Engineer: How does a nanobody grip a site where greasy tryptophans and leucines lie among charged side chains and exposed backbone? The target is a nuclear transport factor 2 family protein from the FCB group.

Target sequence: MPRFFLPSLILLMSVYVLPADAQTTAPSSAAQSTAETPDDAAGVEAAVEDYLLGLYDAAPERIERSVSRDLVKYGFWRSSPDADYRSSPMNYEQLYALAERWNMDNRQGIDEYSLREIVVYDVLDKTAVAKLTADWGIDYFQLEKIEGKWMIRHVIWQSAPLD

Starting nanobody: EVQLVESGGGLVQPGGSLRLSCAASGRTRFVKAMGWYRQAPGKGRELVAGISRGGKILGYADSVKGRFTISRDNAKNTLYLQMNSLRPEDTAVYYCAFKVSFFGGIDYVEYYYWGQGTLVTVSS

Predicted structure:
């Protein structure tokens, strides 16, 4: 457990699906050696954080290093509780461009109270699933490990529920 | 849903004071800013005071500067307006509002939750 997990207490809770079961704790070292390592969970979390901060900080280079060029992103958003949801597909190039402008000049009012909740649900040797809660809403991720690096491949998201 | 309930309005003499409260319930975690608005008879609704979710004062209407103070209590999810040195022209229905905003695709979206209002009457 890394020593800088105080900001990661939520992140440790994301990983804690595993540690609570590990309280029985002569965990088979073989089981731990076969799939997930602390580096894998940290890598998944880092990719999601880069996605978040790519938008919050208007820093598209974070999208470039965390998101697959083959991204499939699809979302649901609406302008009011009475409005129908609209669907909004987005590819990698569109996400990169969004990161350049979404919070340009801090027009979204991002501050220390902005939502930055990352939950990692499951991490295997090649695939992972995670969730982000941010000021725009909720993103669900599927990630893949490519040449040792965790990359976001699929996103389904929705705007903040208004009802 | 977000629900907002104002209280603390009433009849007061010129020079008097009132404190308005706005109790919020529901899914407020996405709210970015809050404010007080008022609507006098025959007029449109105007912003009186605004505050960010972090407690930064966003501004006051010129007509109330130095007399009104906006504040909030995050633990109670409650917004306040202290109104001092009240004048007859402050007579209005006062509304609290909580703002959610986000970027939907390429469109910027802004949505306000409103309370039902509380009447303030300043009259001798």
């Amino acid at each position: 457990m890394p020593r800088f997990f105080l900001p990661s207490l939520i992140l440790l809770m994301s990983v804690y699906v595993l540690p609570a079961d590990a309280q029985t704790t002569a965990p088979s070292s073989a089981a731990q050696s076969t799939a997930e390592t602390p580096d894998d969970a940290a890598g998944v979390e880092a990719a999601v954080e880069d996605y978040l901060l790519g938008l919050y900080d208007a820093a598209p280079e974070r999208i470039e290093r965390s998101v697959s060029r083959d991204l499939v992103k699809y979302g649901f958003w609406r302008s009011s509780p009475d409005a129908d949801y609209r669907s909004s597909p987005m590819n990698y190039e569109q996400l990169y461009a969004l990161a350049e402008r979404w919070n340009m000049d801090n027009r979204q009012g991002i501050d220390e109270y902005s939502l930055r909740e990352i939950v990692v649900y499951d991490v295997l040797d090649k695939t992972a699933v995670a969730k982000l809660t941010a000021d725009w809403g909720i993103d669900y991720f599927q990630l893949e490990k490519i040449e040792g690096k965790w990359m976001i491949r699929h996103v389904i998201w929705q705007s903040a529920p208004l009802d | 849903e977000v629900q907002l309930v104002e209280s603390g309005g009433g009849l007061v003499q010129p020079g008097g004071s009132l404190r308005l409260s706005c109790a919020a319930s529901g899914r407020t975690r996405f709210v970015k800013a809050m404010g007080w608005y008022r609507q006098a008879p025959g007029k449109g609704r105007e912003l009186v005071a605004g505050i960010s979710r972090g407690g930064k004062i966003l501004g006051y209407a010129d007509s109330v500067k130095g007399r009104f103070t906006i504040s909030r209590d995050n633990a109670k999810n409650t917004l306040y307006l202290q109104m001092n040195s009240l004048r007859p022209e402050d007579t209005a229905v006062y509304y609290c509002a909580f703002k959610v905003s986000f970027f939907g695709g390429i469109d910027y979206v802004e949505y306000y939750y409103w309370g039902q209002g509380t009447l303030v009457t300043v009259s001798s």

Analyst: It has to cover the nonpolar patches without stranding the polar groups. All structures and outcomes here come from computation, not measurement. Numbering runs sequentially along each chain, without an antibody scheme. Each mutant is compared with the template, the best design so far.

Engineer: Is predicted binding worse or better with Phe103Val+Tyr111Phe?

Analyst: Neither, so the template stays. In CDR3, Phe103 rests against target Trp102 and Arg107, whereas the smaller valine only grazes Trp102 and Gln108. Phe111 keeps tyrosine's contacts with target Ser80 and Pro81 but loses Leu162.

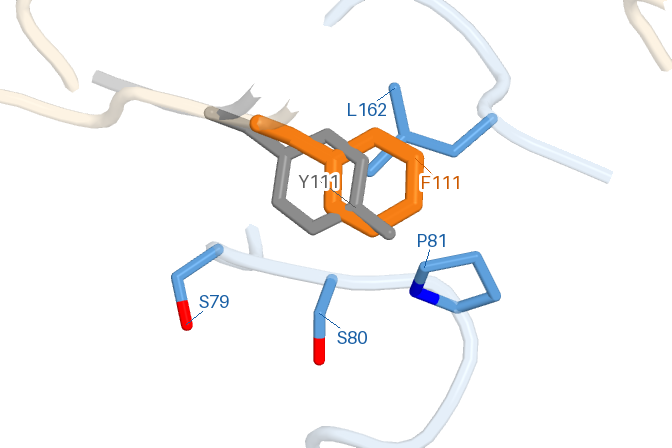
Tyr111Phe near target Ser80, Pro81 and Leu162, with the old side chain gray, the new orange and the target blue. The close-ups each come from a single predicted structure, whose polar contacts are dashed; the description keeps to bonds found in a majority of the models.

Engineer: Should I expect Arg53Thr+Tyr108Glu to leave binding intact?

Analyst: No, expect it to weaken, with no reliable pose. Arg53 in CDR2 forms salt bridges to target Asp111 and Asp135 and a hydrogen bond to Ser114, while Tyr108 has no steady contact. Losing a positive charge and adding a negative one may suit this acidic patch poorly.

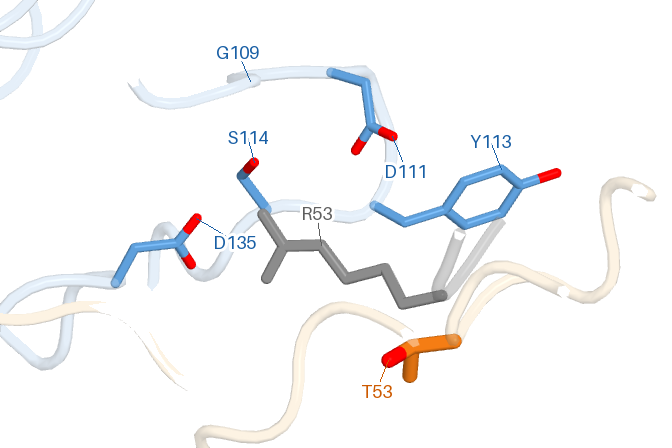
Arg53Thr near target Asp111, Ser114 and Asp135.

Engineer: Might Lys99Arg be expected to bind more poorly?

Analyst: No, binding should be similar, and the template stands. Neither side chain at this CDR3 position touches the target steadily, and the charge is conserved.

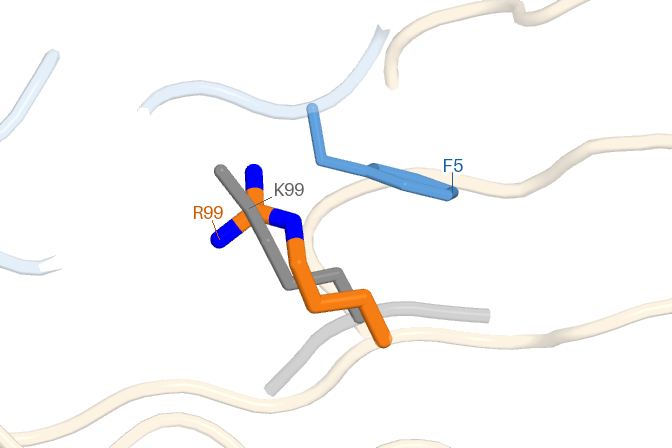
Lys99Arg with target Phe5.

Engineer: Does Arg27Lys make predicted binding worse or better?

Analyst: Neither, and it is not kept. In CDR1, arginine's contact with target Pro161 gives way to lysine's hydrogen bond to the Asp163 backbone. Binder Asp107 also loses its salt bridge to target Arg86, at no evident net cost.

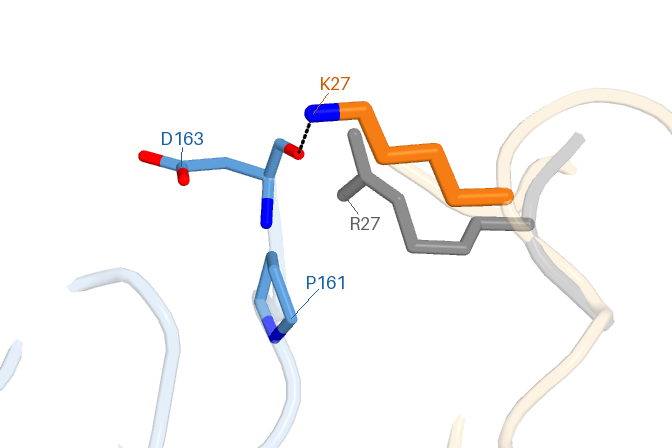
Arg27Lys near target Pro161 and Asp163.

Engineer: Should I expect Tyr108Thr to change binding?

Analyst: Yes, for the better, and it becomes the template. Where tyrosine has no steady partner, the short threonine hydrogen-bonds to target Gln108. The pose also shifts and binder Phe103 reaches target Trp157, so the new bond may be only part of the reason.

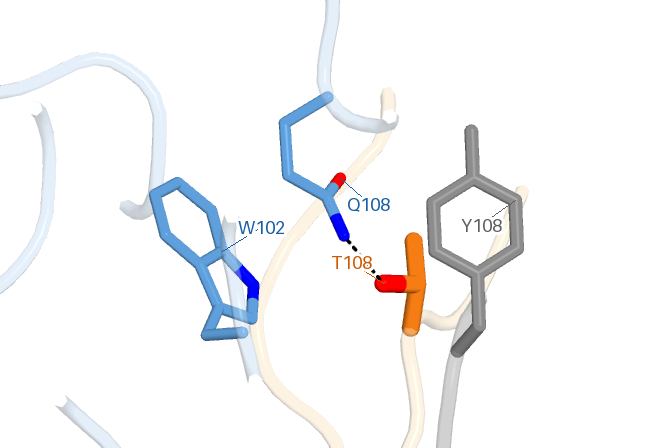
Tyr108Thr near target Trp102 and Gln108.

Engineer: Might Ile106Leu bind more poorly?

Analyst: No, the prediction is similar, so isoleucine stays. This CDR3 residue only brushes target Leu98. Leucine also brushes Met90, Gln94 and Arg101, but settles firmly against none.

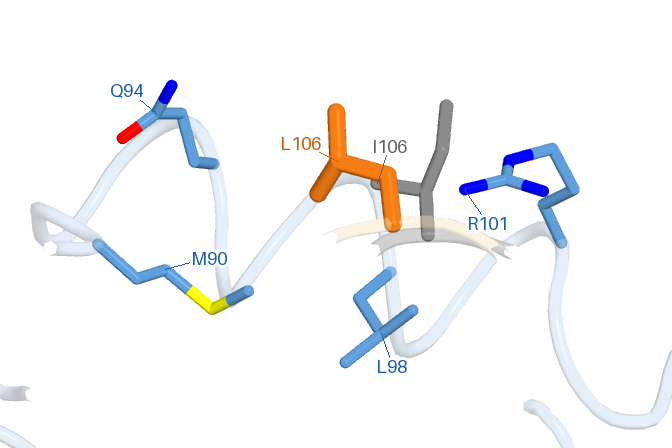
Ile106Leu near target Met90, Gln94, Leu98 and Arg101.

Engineer: Is modelled binding worse or better with Arg29Ala?

Analyst: Worse. Arg29 in CDR1 forms a salt bridge with target Glu117, while alanine merely skims Leu115, Thr133 and Ile138. The pose moves, and binder Phe30 loses target Leu115 and Thr133, suggesting that the charge pair helps position the loop.

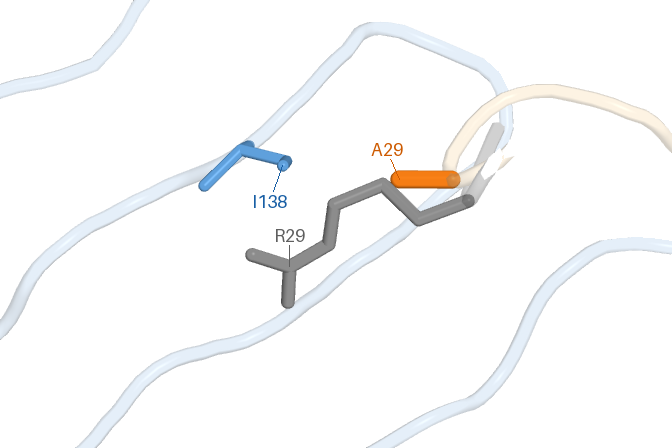
Arg29Ala near target Ile138, with the old binder laid onto the new pose.

Engineer: Should I expect Phe103Leu+Tyr111Ile to leave binding intact?

Analyst: No, expect it to be far worse. Leu103 keeps target Trp136 and Trp157 but loses Leu98 and Trp102. Ile111 keeps target Pro81 but loses Ser80 and Leu162. Since valine at 103 is tolerated alongside Phe111, I suspect the missing ring at 111, though neither substitution is isolated.

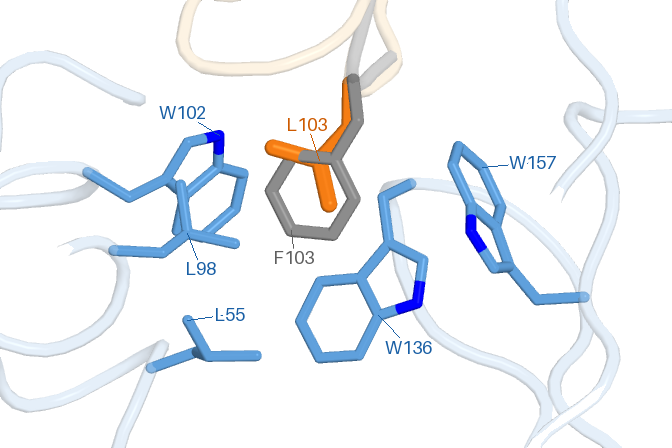
Phe103Leu among target Leu98, Trp102, Trp136 and Trp157.

Engineer: Might Val100Leu+Ser101Gly bind more poorly?

Analyst: Yes, poorer binding is expected. Leu100 meets target Leu162 more fully than valine, but glycine loses serine's light touch on Asp135 and Trp136. Binder Phe103 also leaves target Leu98, Trp102 and Trp157. Either added bulk or added flexibility could be disturbing CDR3.

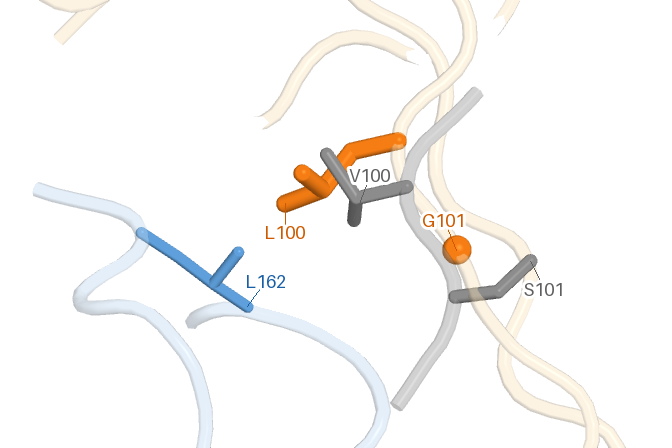
Val100Leu+Ser101Gly near target Leu162.

Engineer: Is predicted binding worse or better with Phe103Ile?

Analyst: About the same, so phenylalanine remains. Isoleucine retains target Leu98, Trp102 and Trp136, losing Trp157. This nonpolar patch apparently does not require an aromatic partner.

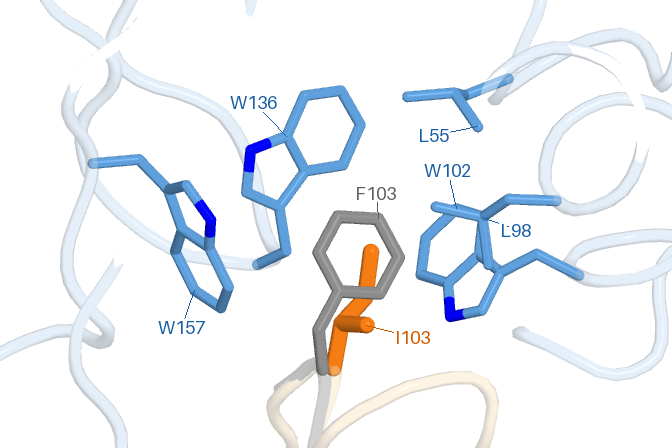
Phe103Ile among target Leu98, Trp102, Trp136 and Trp157.

Engineer: Should I expect Gly104Leu to change binding?

Analyst: Yes, for the better, and it joins Thr108 in the template. Glycine in CDR3 hardly reaches target Trp77, whereas leucine lies against it. Covering that broad indole ring with a nonpolar side chain plausibly explains the gain, though CDR1 gains contacts too.

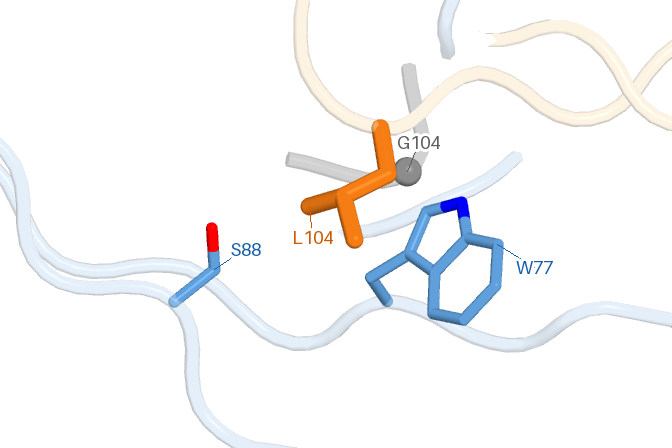
Gly104Leu near target Trp77 and Ser88.

Engineer: Might Tyr113Arg in the binder's CDR3 weaken binding?

Analyst: Yes, far poorer binding is expected. Arginine gains a salt bridge to target Asp82 but gives up tyrosine's packing against Pro81 and Leu162. Binder Phe30 and Phe102 lose target Leu162 as well. A charge pair seems poor compensation for that nonpolar cluster.

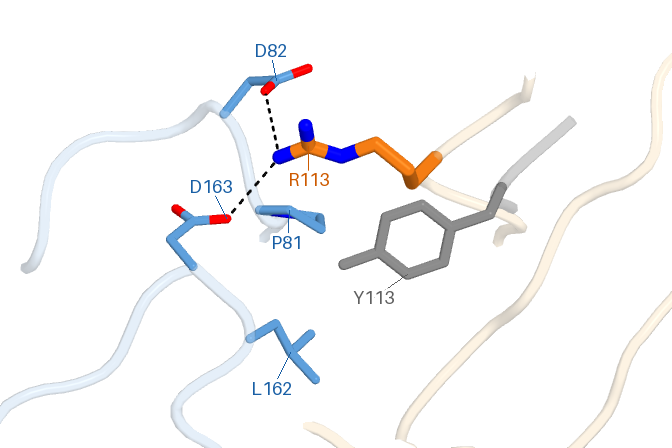
Tyr113Arg near target Pro81, Asp82 and Leu162.

Engineer: Is modelled binding worse or better with Val100Phe+Leu104Asp?

Analyst: Worse. Phe100 contacts target Leu162 as valine does, while Asp104 only grazes Trp77 and Ser79. A carboxylate is a poor cover for tryptophan, which fits the earlier gain with leucine, but the bulkier Phe100 may contribute.

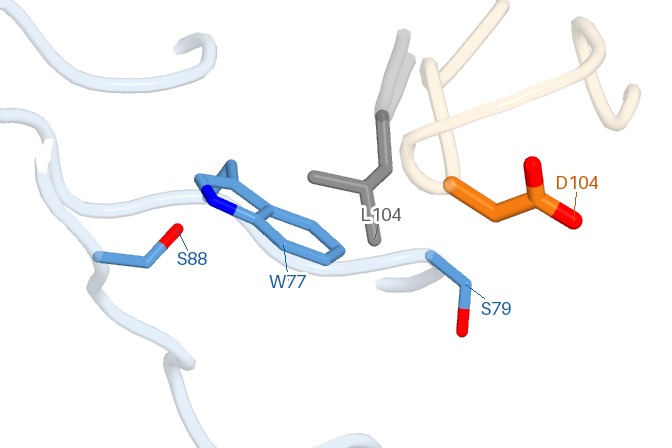
Leu104Asp near target Trp77, Ser79 and Ser88.

Engineer: Should I expect Phe30Leu+Tyr111Thr to leave binding intact?

Analyst: No, expect a large decline and no trustworthy pose. Phe30 in CDR1 spans target Leu115, Thr133, Gly137 and Ala160 through Leu162, while Tyr111 covers Ser80 and Pro81. Both rings go at once, so I cannot divide the blame.

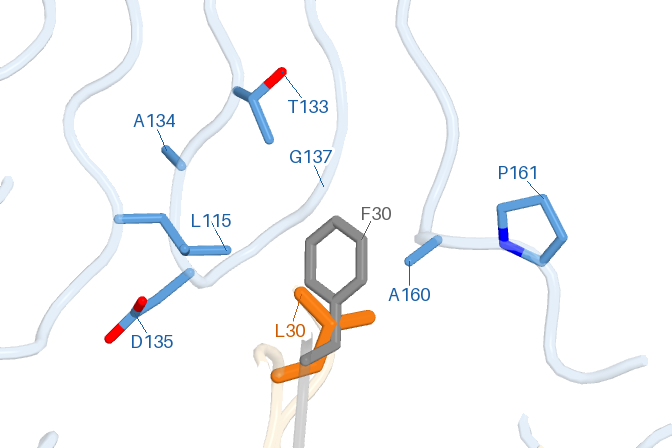
Phe30Leu near target Leu115, Thr133, Gly137, Ala160 and Pro161.

Engineer: Might Phe102Leu+Ile106Leu bind more poorly?

Analyst: No, it should bind better, and both enter the template. Phe102 in CDR3 touches target Arg78 through Pro81, Ser159 and Leu162. Leucine keeps Ser79 and Leu162 and adds Trp77. Leu106 retains isoleucine's contact with target Arg101 and backbone hydrogen bond to Arg107, adding Leu98 and Trp102. Ile106Leu alone is neutral on an earlier template, so the gain may come from Leu102 or from the combination.

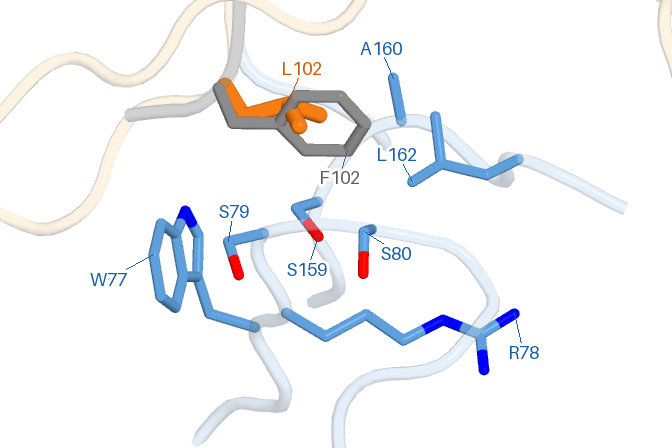
Phe102Leu near target Trp77, Ser79, Ser159 and Leu162.

Engineer: Is predicted binding worse or better with Val100Ile+Phe103Tyr?

Analyst: Neither, so the template holds. Ile100 sits closer than valine against target Ala160 and Leu162. Tyr103 repeats phenylalanine's backbone hydrogen bond to target Trp77 and its contacts with Trp102, Gln108, Asp135 and Trp136. Binder Leu106 loses target Trp102, perhaps offsetting any gain.

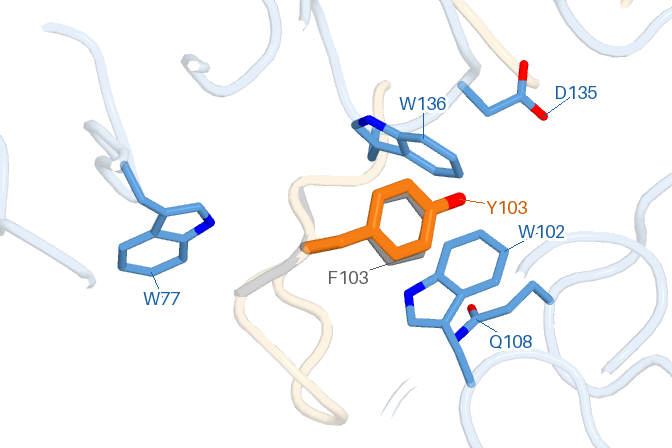
Phe103Tyr among target Trp77, Trp102, Gln108, Asp135 and Trp136.

Engineer: Which design comes out best?

Analyst: Phe102Leu+Gly104Leu+Ile106Leu+Tyr108Thr, predicted to bind far better than the start, with a confidently modelled interface.

Final sequence: EVQLVESGGGLVQPGGSLRLSCAASGRTRFVKAMGWYRQAPGKGRELVAGISRGGKILGYADSVKGRFTISRDNAKNTLYLQMNSLRPEDTAVYYCAFKVSLFLGLDTVEYYYWGQGTLVTVSS

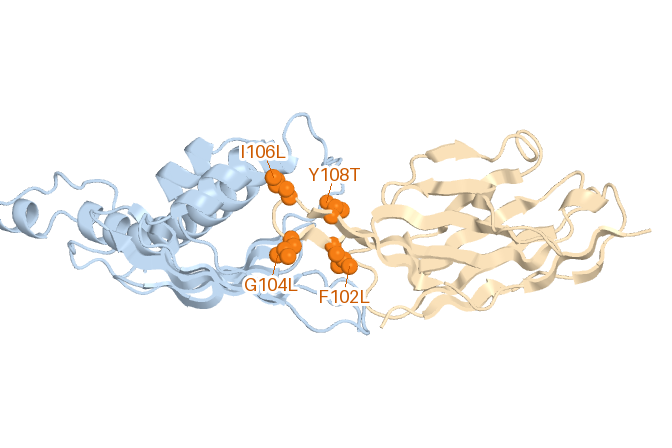
The final complex, with the target pale blue, the binder pale orange and the substituted side chains as orange spheres.

Engineer: What does this target want from a binder?

Analyst: The predictions favor a nonpolar CDR3, with leucines at 102 and 104 against target Trp77 and at 106 against Leu98 and Trp102. Binder position 103 accepts several largely nonpolar side chains. Threonine is preferred to tyrosine at 108, although its hydrogen bond does not show in the final model.

They favor keeping the binder's rings at 30, 111 and 113 over the target's Pro81 and Pro161 loops, with only 113 tested alone. They also favor binder Arg29 opposite target Glu117 and, less certainly, Arg53 opposite Asp135. Avoid removing those charges, trading nonpolar packing for charge at 104 or 113, or counting on extra bulk at 100.